The target is a BNR/Asp-box repeat protein from Bacteroidales, possibly just one domain of it. The site is mostly a surface of strands, mixing hydrophobic and charged side chains, together with nearby loops and the target's N-terminus.

Target sequence: MPQLVTCGSEFLRINAQKNSIEYSSNGGRTWHNRFCMSSVGTFRDLLVMGADLFAATSKGLYWSRNGGATWVTRYNNSAVGEFQTLATDGAVLLAGTSKGLFASRNQGMTWERRR

The starting design is a helical minibinder of 94 residues: HSEEEEEEEEKRRLVREIKEFAREVESIKSLDELQIRASEFFKKIMKVAKAGRFIELYLKMKGRLQKLLQRSKSIDKEKVREILREYVEKFEEA

Folding the sequences together gives this model.
Amino acid sequence: MPQLVTCGSEFLRINAQKNSIEYSSNGGRTWHNRFCMSSVGTFRDLLVMGADLFAATSKGLYWSRNGGATWVTRYNNSAVGEFQTLATDGAVLLAGTSKGLFASRNQGMTWERRR
Amino acid sequence: HSEEEEEEEEKRRLVREIKEFAREVESIKSLDELQIRASEFFKKIMKVAKAGRFIELYLKMKGRLQKLLQRSKSIDKEKVREILREYVEKFEEA
């Protein structure tokens, strides 16, 4: 399954071949580039949580407040392993990492192992 | 009444959602439609899953499906259903 999320009135997705973020404002009929800089590493997953957009990348967890147009490092400590997949229950940010399941109650700033 | 009973019911609901999505895949005509339907499926699962072992299995399933679709330019419905079926078994055994 490609990484597609709804963010505001847009769909966002990872283009894995270009390692870019694309958006669609017409229900996925056409797609446009939004972000294609390699500074964040390889995109692995996207997650919308409220007004926040998160990306799991090869360089850590990144955060965007503007629909993926710019990205800021939110967490890059190797203690939790490599971020691979993201999820949320509406309140808690969850990550599948190379070291297991982790949770953050503060939008990705600190992480605890979750069993 | 116990956590075990709640988790067993949670497991049954999760398995039911996965099987329903596997049936929906049969009618999907494009990769874009699959992306939209999968996003809806993932949201449904996260409303139900509470136990950490089920959340972990779900994230592994999600990651595996995502890797499959990154490699293809078209839908391999048979492989998608195979992965979903594999994880139904893993959920039932967890």
């Amino acid at each position: 399954m490609p990484q597609l999320v709804t963010c505001g009135s847009e769909f966002l997705r990872i283009n894995a071949q270009k390692n870019s973020i694309e958006y669609s404002s017409n229900g996925g009929r056409t797609w446009h580039n939004r972000f294609c800089m390699s500074s964040v590493g390889t995109f692995r997953d996207l997650l919308v949580m409220g007004a926040d957009l998160f990306a799991a990348t090869s360089k850590g967890l990144y955060w965007s407040r503007n629909g993926g147009a710019t990205w800021v490092t939110r967490y890059n400590n190797s203690a939790v392993g490599e971020f691979q997949t993201l999820a949320t229950d509406g309140a808690v940010l969850l990550a599948g990492t190379s070291k297991g399941l982790f949770a953050s109650r503060n939008q990705g700033m600190t992480w605890e192992r979750r069993r | 009444h116990s956590e075990e009973e709640e988790e067993e019911e949670e497991k049954r609901r999760l398995v039911r959602e996965i099987k329903e999505f596997a049936r929906e895949v049969e009618s999907i005509k494009s990769l874009d439609e699959l992306q939209i339907r999968a996003s809806e499926f993932f949201k449904k699962i996260m409303k139900v899953a509470k136990a950490g072992r089920f959340i972990e299995l779900y994230l592994k399933m999600k990651g595996r499906l995502q890797k499959l679709l990154q490699r293809s330019k078209s839908i391999d419905k048979e492989k998608v259903r195979e992965i979903l079926r594999e994880y139904v078994e893993k959920f039932e055994e967890a």

Every structure and binding outcome here comes from computation, not from experiment.

At the start, the binder uses helices 2 and 3. Helix 2 lies against the target's M1, L4, F11 and A87 and forms a salt bridge with R13. Helix 3 runs from the target's L94 and L101, past T85 and D45, to A16. Each candidate makes one substitution in the running best, which is initially the starting design.

The first candidate is F21Y, on helix 1, where the phenylalanine has no consistent contact with the target. Carrying F21Y, the design is predicted to be a weaker binder than the running best. The variant can't be placed reliably on the target, so contacts don't explain the loss. Possibly F21 supports the binder's own fold in a spot that dislikes a hydroxyl.

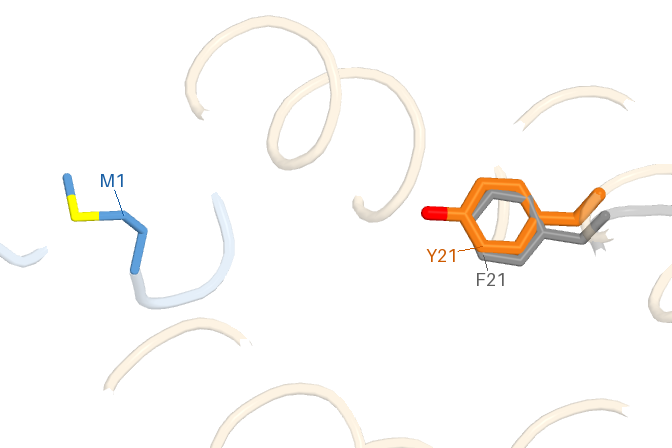
F21Y near target M1, with the old side chain in gray, the new one in orange and the target in blue. Here and below, any dashes link polar atoms that lie close in one sampled model; the text follows the consensus of the predictions, so the two can differ.

Next is Q35M on helix 2, replacing a glutamine that rests against the target's L4. This binder is expected to underperform the running best, and its position on the target is uncertain. Methionine looks like a natural partner for leucine, but the target's R13 is also nearby, so my guess is that a polar tip is useful here. Q35 stays.

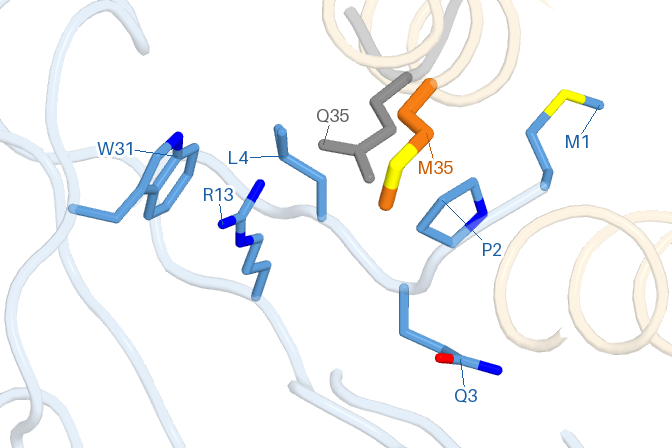
Q35M laid onto the earlier design's pose, with target residues including L4, R13 and W31.

L59N changes a helix 3 leucine that sits against the target's T85. So here's the deal with this variant: it is predicted to bind worse, and L59 is kept. No dependable binding arrangement emerges. Asparagine is similarly branched but polar, and burying an amide without hydrogen-bond partners is costly, which may be the trouble.

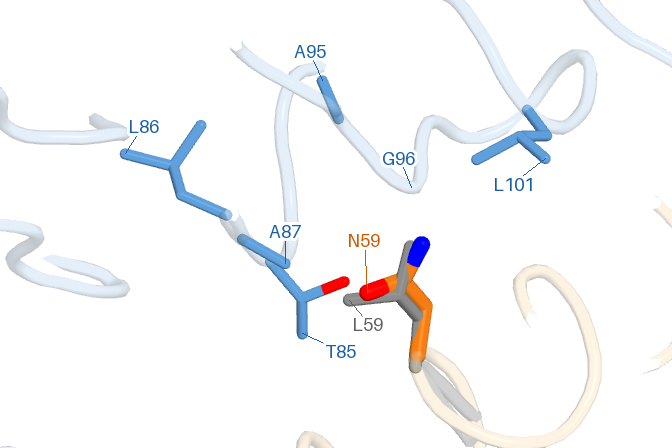
L59N laid onto the earlier design's pose, with target residues including T85, L86, A95 and G96.

L31Y puts an aromatic ring on helix 2, in place of a leucine with no lasting target contact. In the model, the change seems to do essentially nothing. The tyrosine only grazes the target's P2, probably covering too little surface to matter, and it isn't carried forward.

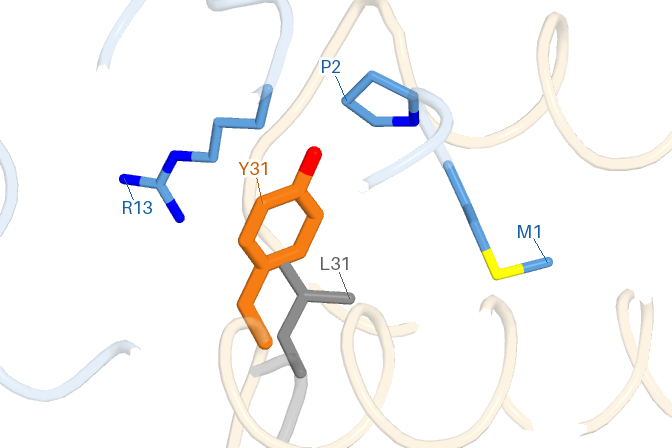
L31Y with target M1, P2 and R13.

Also on helix 2, I36E replaces an isoleucine that leans on the target's F11. For this variant, we'd expect binding on par with the running best's. The glutamate finds no steady partner, while the binder's L59 picks up a contact with the target's G96. Either the F11 contact is worth little or the gain elsewhere offsets it. I36 is retained.

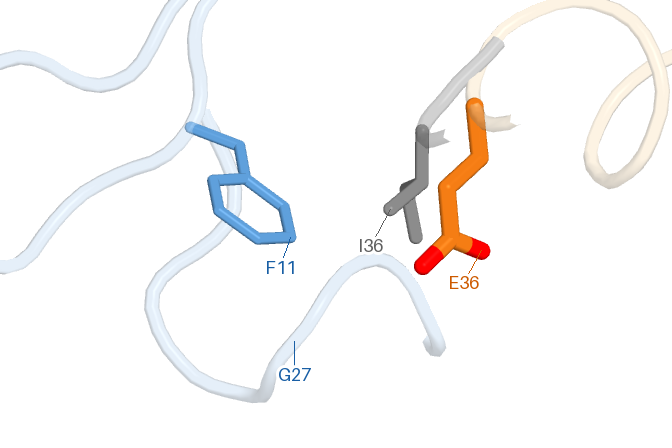
I36E with target F11 and G27.

E56P is on helix 3, where the glutamate just brushes the target's G100 and L101. In this variant, the modelled interaction with the target is weakened, and no trustworthy pose is found. Proline lacks the backbone NH that a helix uses for hydrogen bonding, so it may distort the stretch carrying the binder's I55 and L59. E56 stays.

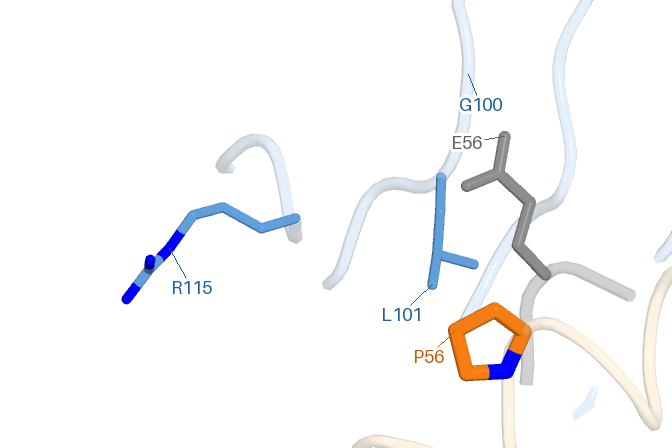
E56P with target G100, L101 and R115.

R53F swaps out an arginine near the start of helix 3 that has no regular partner on the target. Carrying R53F, the design is computed to be a weaker binder than the running best, so R53 is kept. The complex is too uncertain to read contacts from. The arginine might matter to the binder's own structure, but that is speculation.

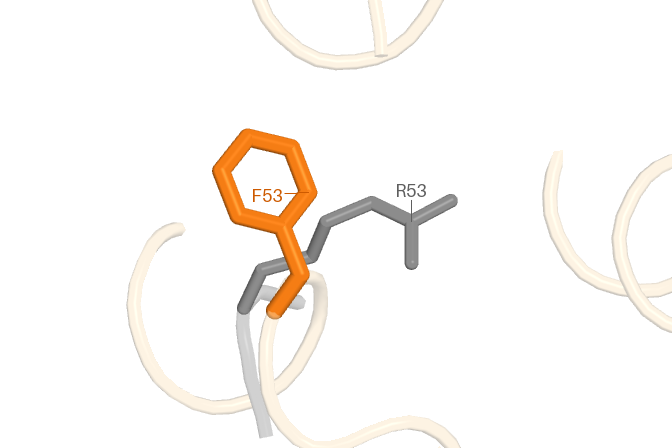
R53F, with no target residue close enough to be drawn.

At the other end of helix 3, Q70E changes a glutamine that touches the target's A16. This gives a binder that is predicted to match the running best. The glutamate still lies against A16, which suggests that this contact cares little whether the tip is an amide or a carboxylate. The substitution isn't adopted.

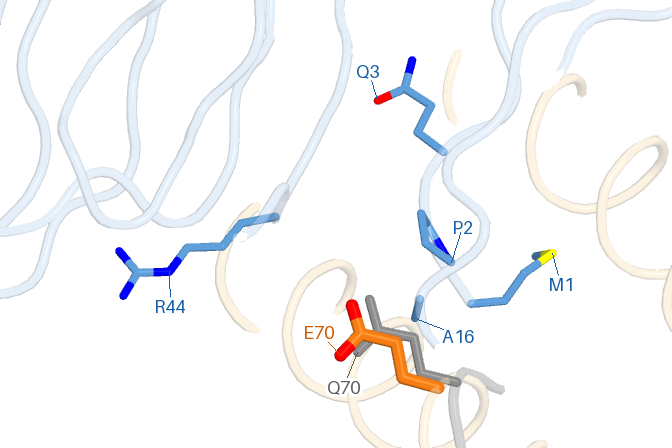
Q70E with target residues including P2, A16 and R44.

Q70M replaces that same glutamine beside the target's A16. Here's the deal with this one: it is predicted to bind the target better. Methionine keeps the A16 contact and also reaches the target's P2. Alanine and proline both offer nonpolar surface, and a flexible hydrophobic chain probably suits them better than glutamine or glutamate does. Q70M joins the running best.

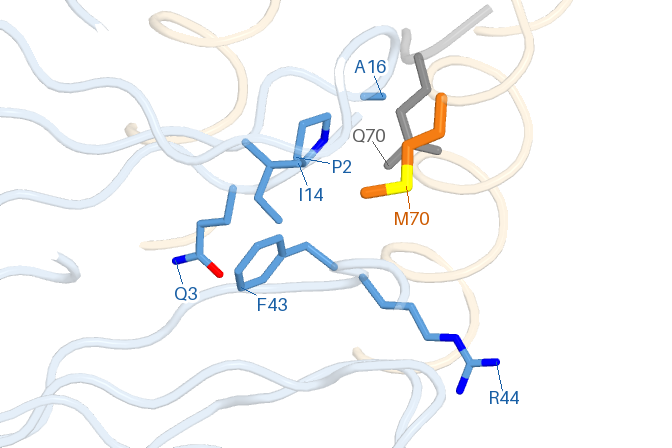
Q70M with target residues including P2, I14, A16 and F43.

With M70 in place, G52D adds a side chain at the start of helix 3, where glycine makes only a glancing contact with the target's L101. The change seems to help, and by a large predicted margin. D52 nestles against the target's L101, R114 and R115 and forms a salt bridge with R114. Further along, the binder's E56 gains contact with the target's R115, and its L59 with the target's G96.

The likely reason is that the target ends in a pair of arginines, which now have a carboxylate beside them. Aspartate is also generally comfortable at a helix's N-terminal end, which could contribute. G52D is carried forward.

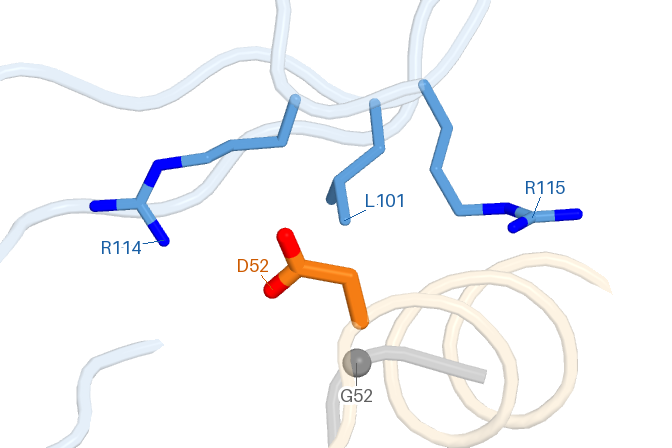
G52D with target L101, R114 and R115.

Q35E returns to helix 2, where the glutamine now hydrogen-bonds to the target's R13. For this variant, we'd expect binding about level with the running best's. The glutamate makes a salt bridge with R13 and touches the target's P2 and L4. That sounds like a gain, but a charge costs more to pull out of water than an amide, and the binder's D32 is already close to that arginine. Those effects may cancel the benefit, and Q35 stays.

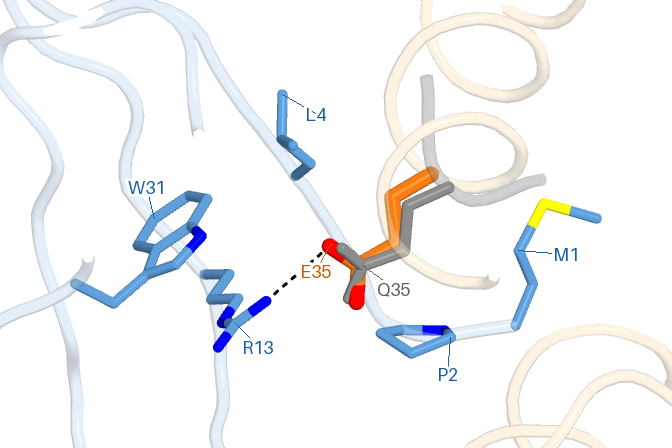
Q35E with target residues including P2, L4 and R13.

K62E reverses a charge in the middle of helix 3. The lysine forms a salt bridge with the target's D45 and a hydrogen bond to the backbone of its L86. In this variant, the predicted interaction is weakened.

E62 touches the target's M1, P2 and T85, but it puts a negative charge close to D45. Elsewhere, binder M46 and Y58 gain contacts with target T88 and A87 respectively, while binder E56 and L59 lose theirs with target L101 and G96. Most likely this reshuffling can't make up for the repulsion and the loss of lysine's polar bonds. K62 is kept.

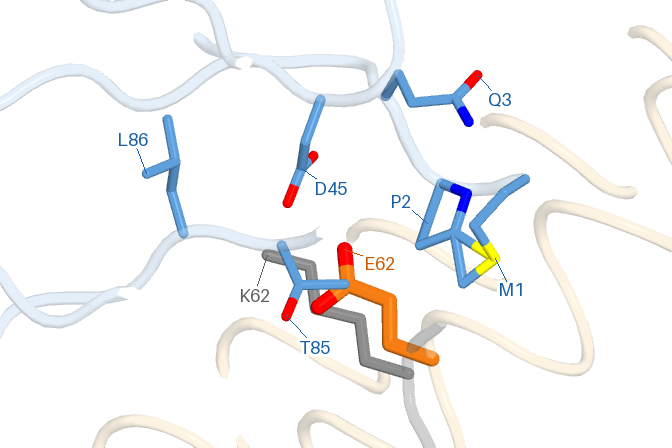
K62E with target residues including D45, T85 and L86.

One turn along, Q66N shortens a glutamine that hydrogen-bonds to the target's D45. Carrying Q66N, the design is predicted to be a stronger binder than the running best. The asparagine only skims the target's M1, Q3, R44, D45 and T85, so the contacts don't account for the gain. Perhaps a shorter amide fits this crowded spot more easily. N66 is carried forward with D52 and M70.

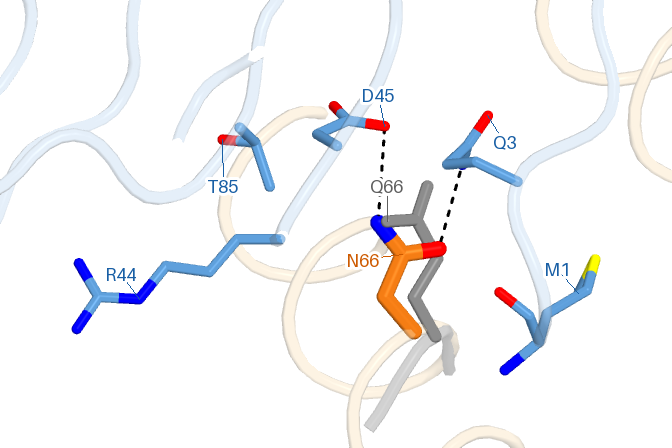
Q66N with target M1, Q3, R44, D45 and T85.

Q35E comes up again in this new background, where the glutamine both rests on the target's L4 and hydrogen-bonds to R13. The resulting binder is expected to match the running best. E35 makes the R13 salt bridge and contacts the target's M1 and L4, while the binder's A38 and F42 lose their hold on M1. Once more, trading a hydrogen bond for a salt bridge appears to bring no net benefit, and Q35 remains.

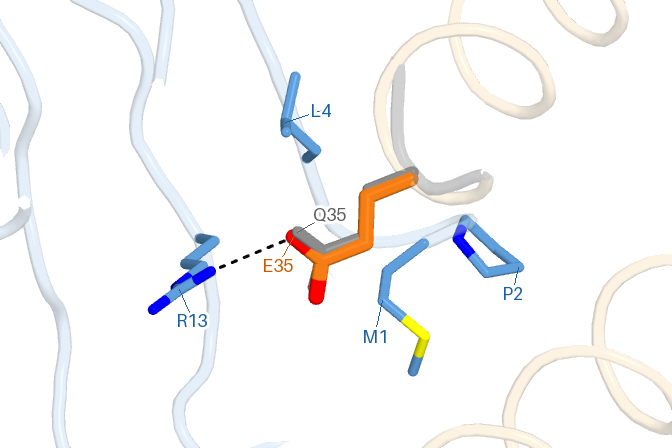
Q35E with target M1, P2, L4 and R13.

D32L replaces the helix 2 aspartate that forms a salt bridge with the target's R13. So here's the deal with D32L: it is computed to bind better, and it becomes the running best. The leucine settles against the target's G28. The binder's K73 also gains contact with the target's Q17, although its A38 and F42 come away from the target's M1.

Glycine leaves its backbone accessible, so leucine may be covering a surface that aspartate suits poorly. Exposed salt bridges often contribute little, which could explain why this one is expendable.

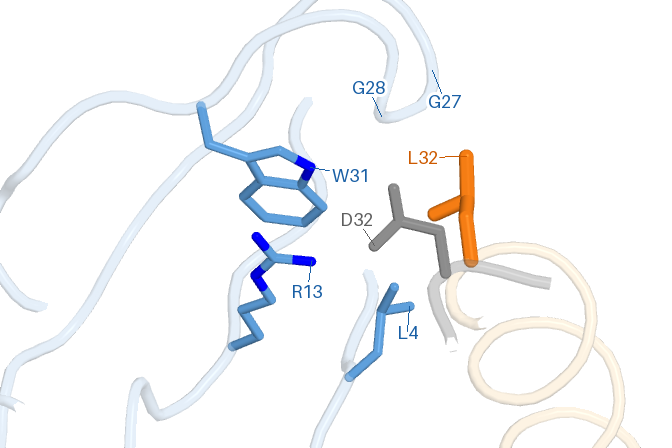
D32L with target residues including R13, G28 and W31.

F42Y adds a hydroxyl to a helix 2 phenylalanine that, by now, has no persistent target contact. In this variant, the modelled interaction with the target is preserved. The tyrosine reaches the target's P2, but that contact apparently adds little, and F42 is retained.

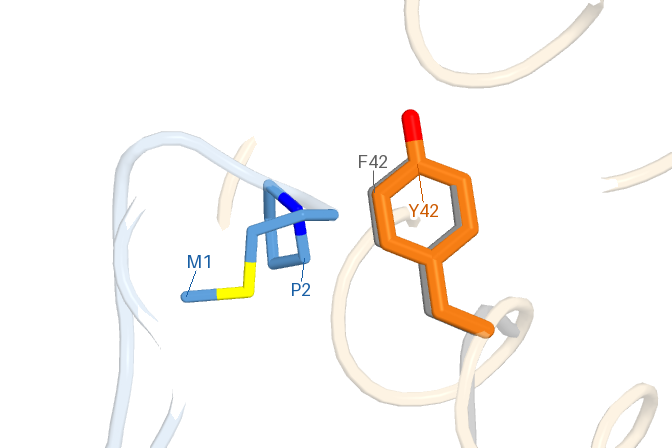
F42Y with target M1 and P2.

The best design overall carries D32L, G52D, Q66N and Q70M: HSEEEEEEEEKRRLVREIKEFAREVESIKSLLELQIRASEFFKKIMKVAKADRFIELYLKMKGRLNKLLMRSKSIDKEKVREILREYVEKFEEA

It is predicted to bind far better than the starting design, and its interface is modelled with confidence. In that complex, binder N66 hydrogen-bonds to target D45, binder E56 forms a salt bridge with target R115, and binder S39 hydrogen-bonds to the backbone of target L4. The binder's M70 still rests on the target's A16, though its P2 contact is no longer evident.

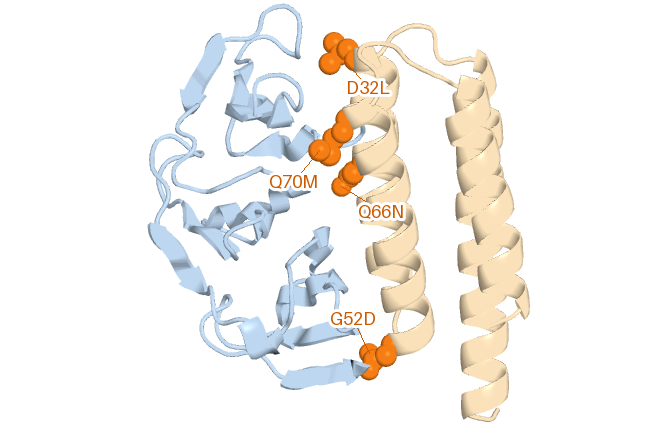
The whole final complex, with the target in pale blue, the binder in pale orange and the side chains that differ from the start as orange spheres.

So what does this target want? The predictions favor a binder whose helix 3 matches the charges along its path: an aspartate at 52 for the target's R114, which brings the standout gain, and a lysine at 62 for the target's D45 and L86 backbone. Between them, they favor keeping leucine at 59 against the target's T85, L86, A95 and G96. The binder's I55 covers the target's L94 and L101, though no candidate tests it. Further along, a short amide does well at 66 and a flexible hydrophobic side chain at 70.

On helix 2, the predictions favor leucine at 32 against the target's G28, and glutamine or glutamate at 35 facing the target's R13. Binder positions 31, 36 and 42 tolerate the substitutions tried without benefiting. The things to avoid in the binder are an acid at 62, a small polar residue at 59, methionine at 35 and proline at 56. It is also safest to keep F21 and R53, since the substitutions tried there lower predicted binding even though neither residue has a steady contact with the target.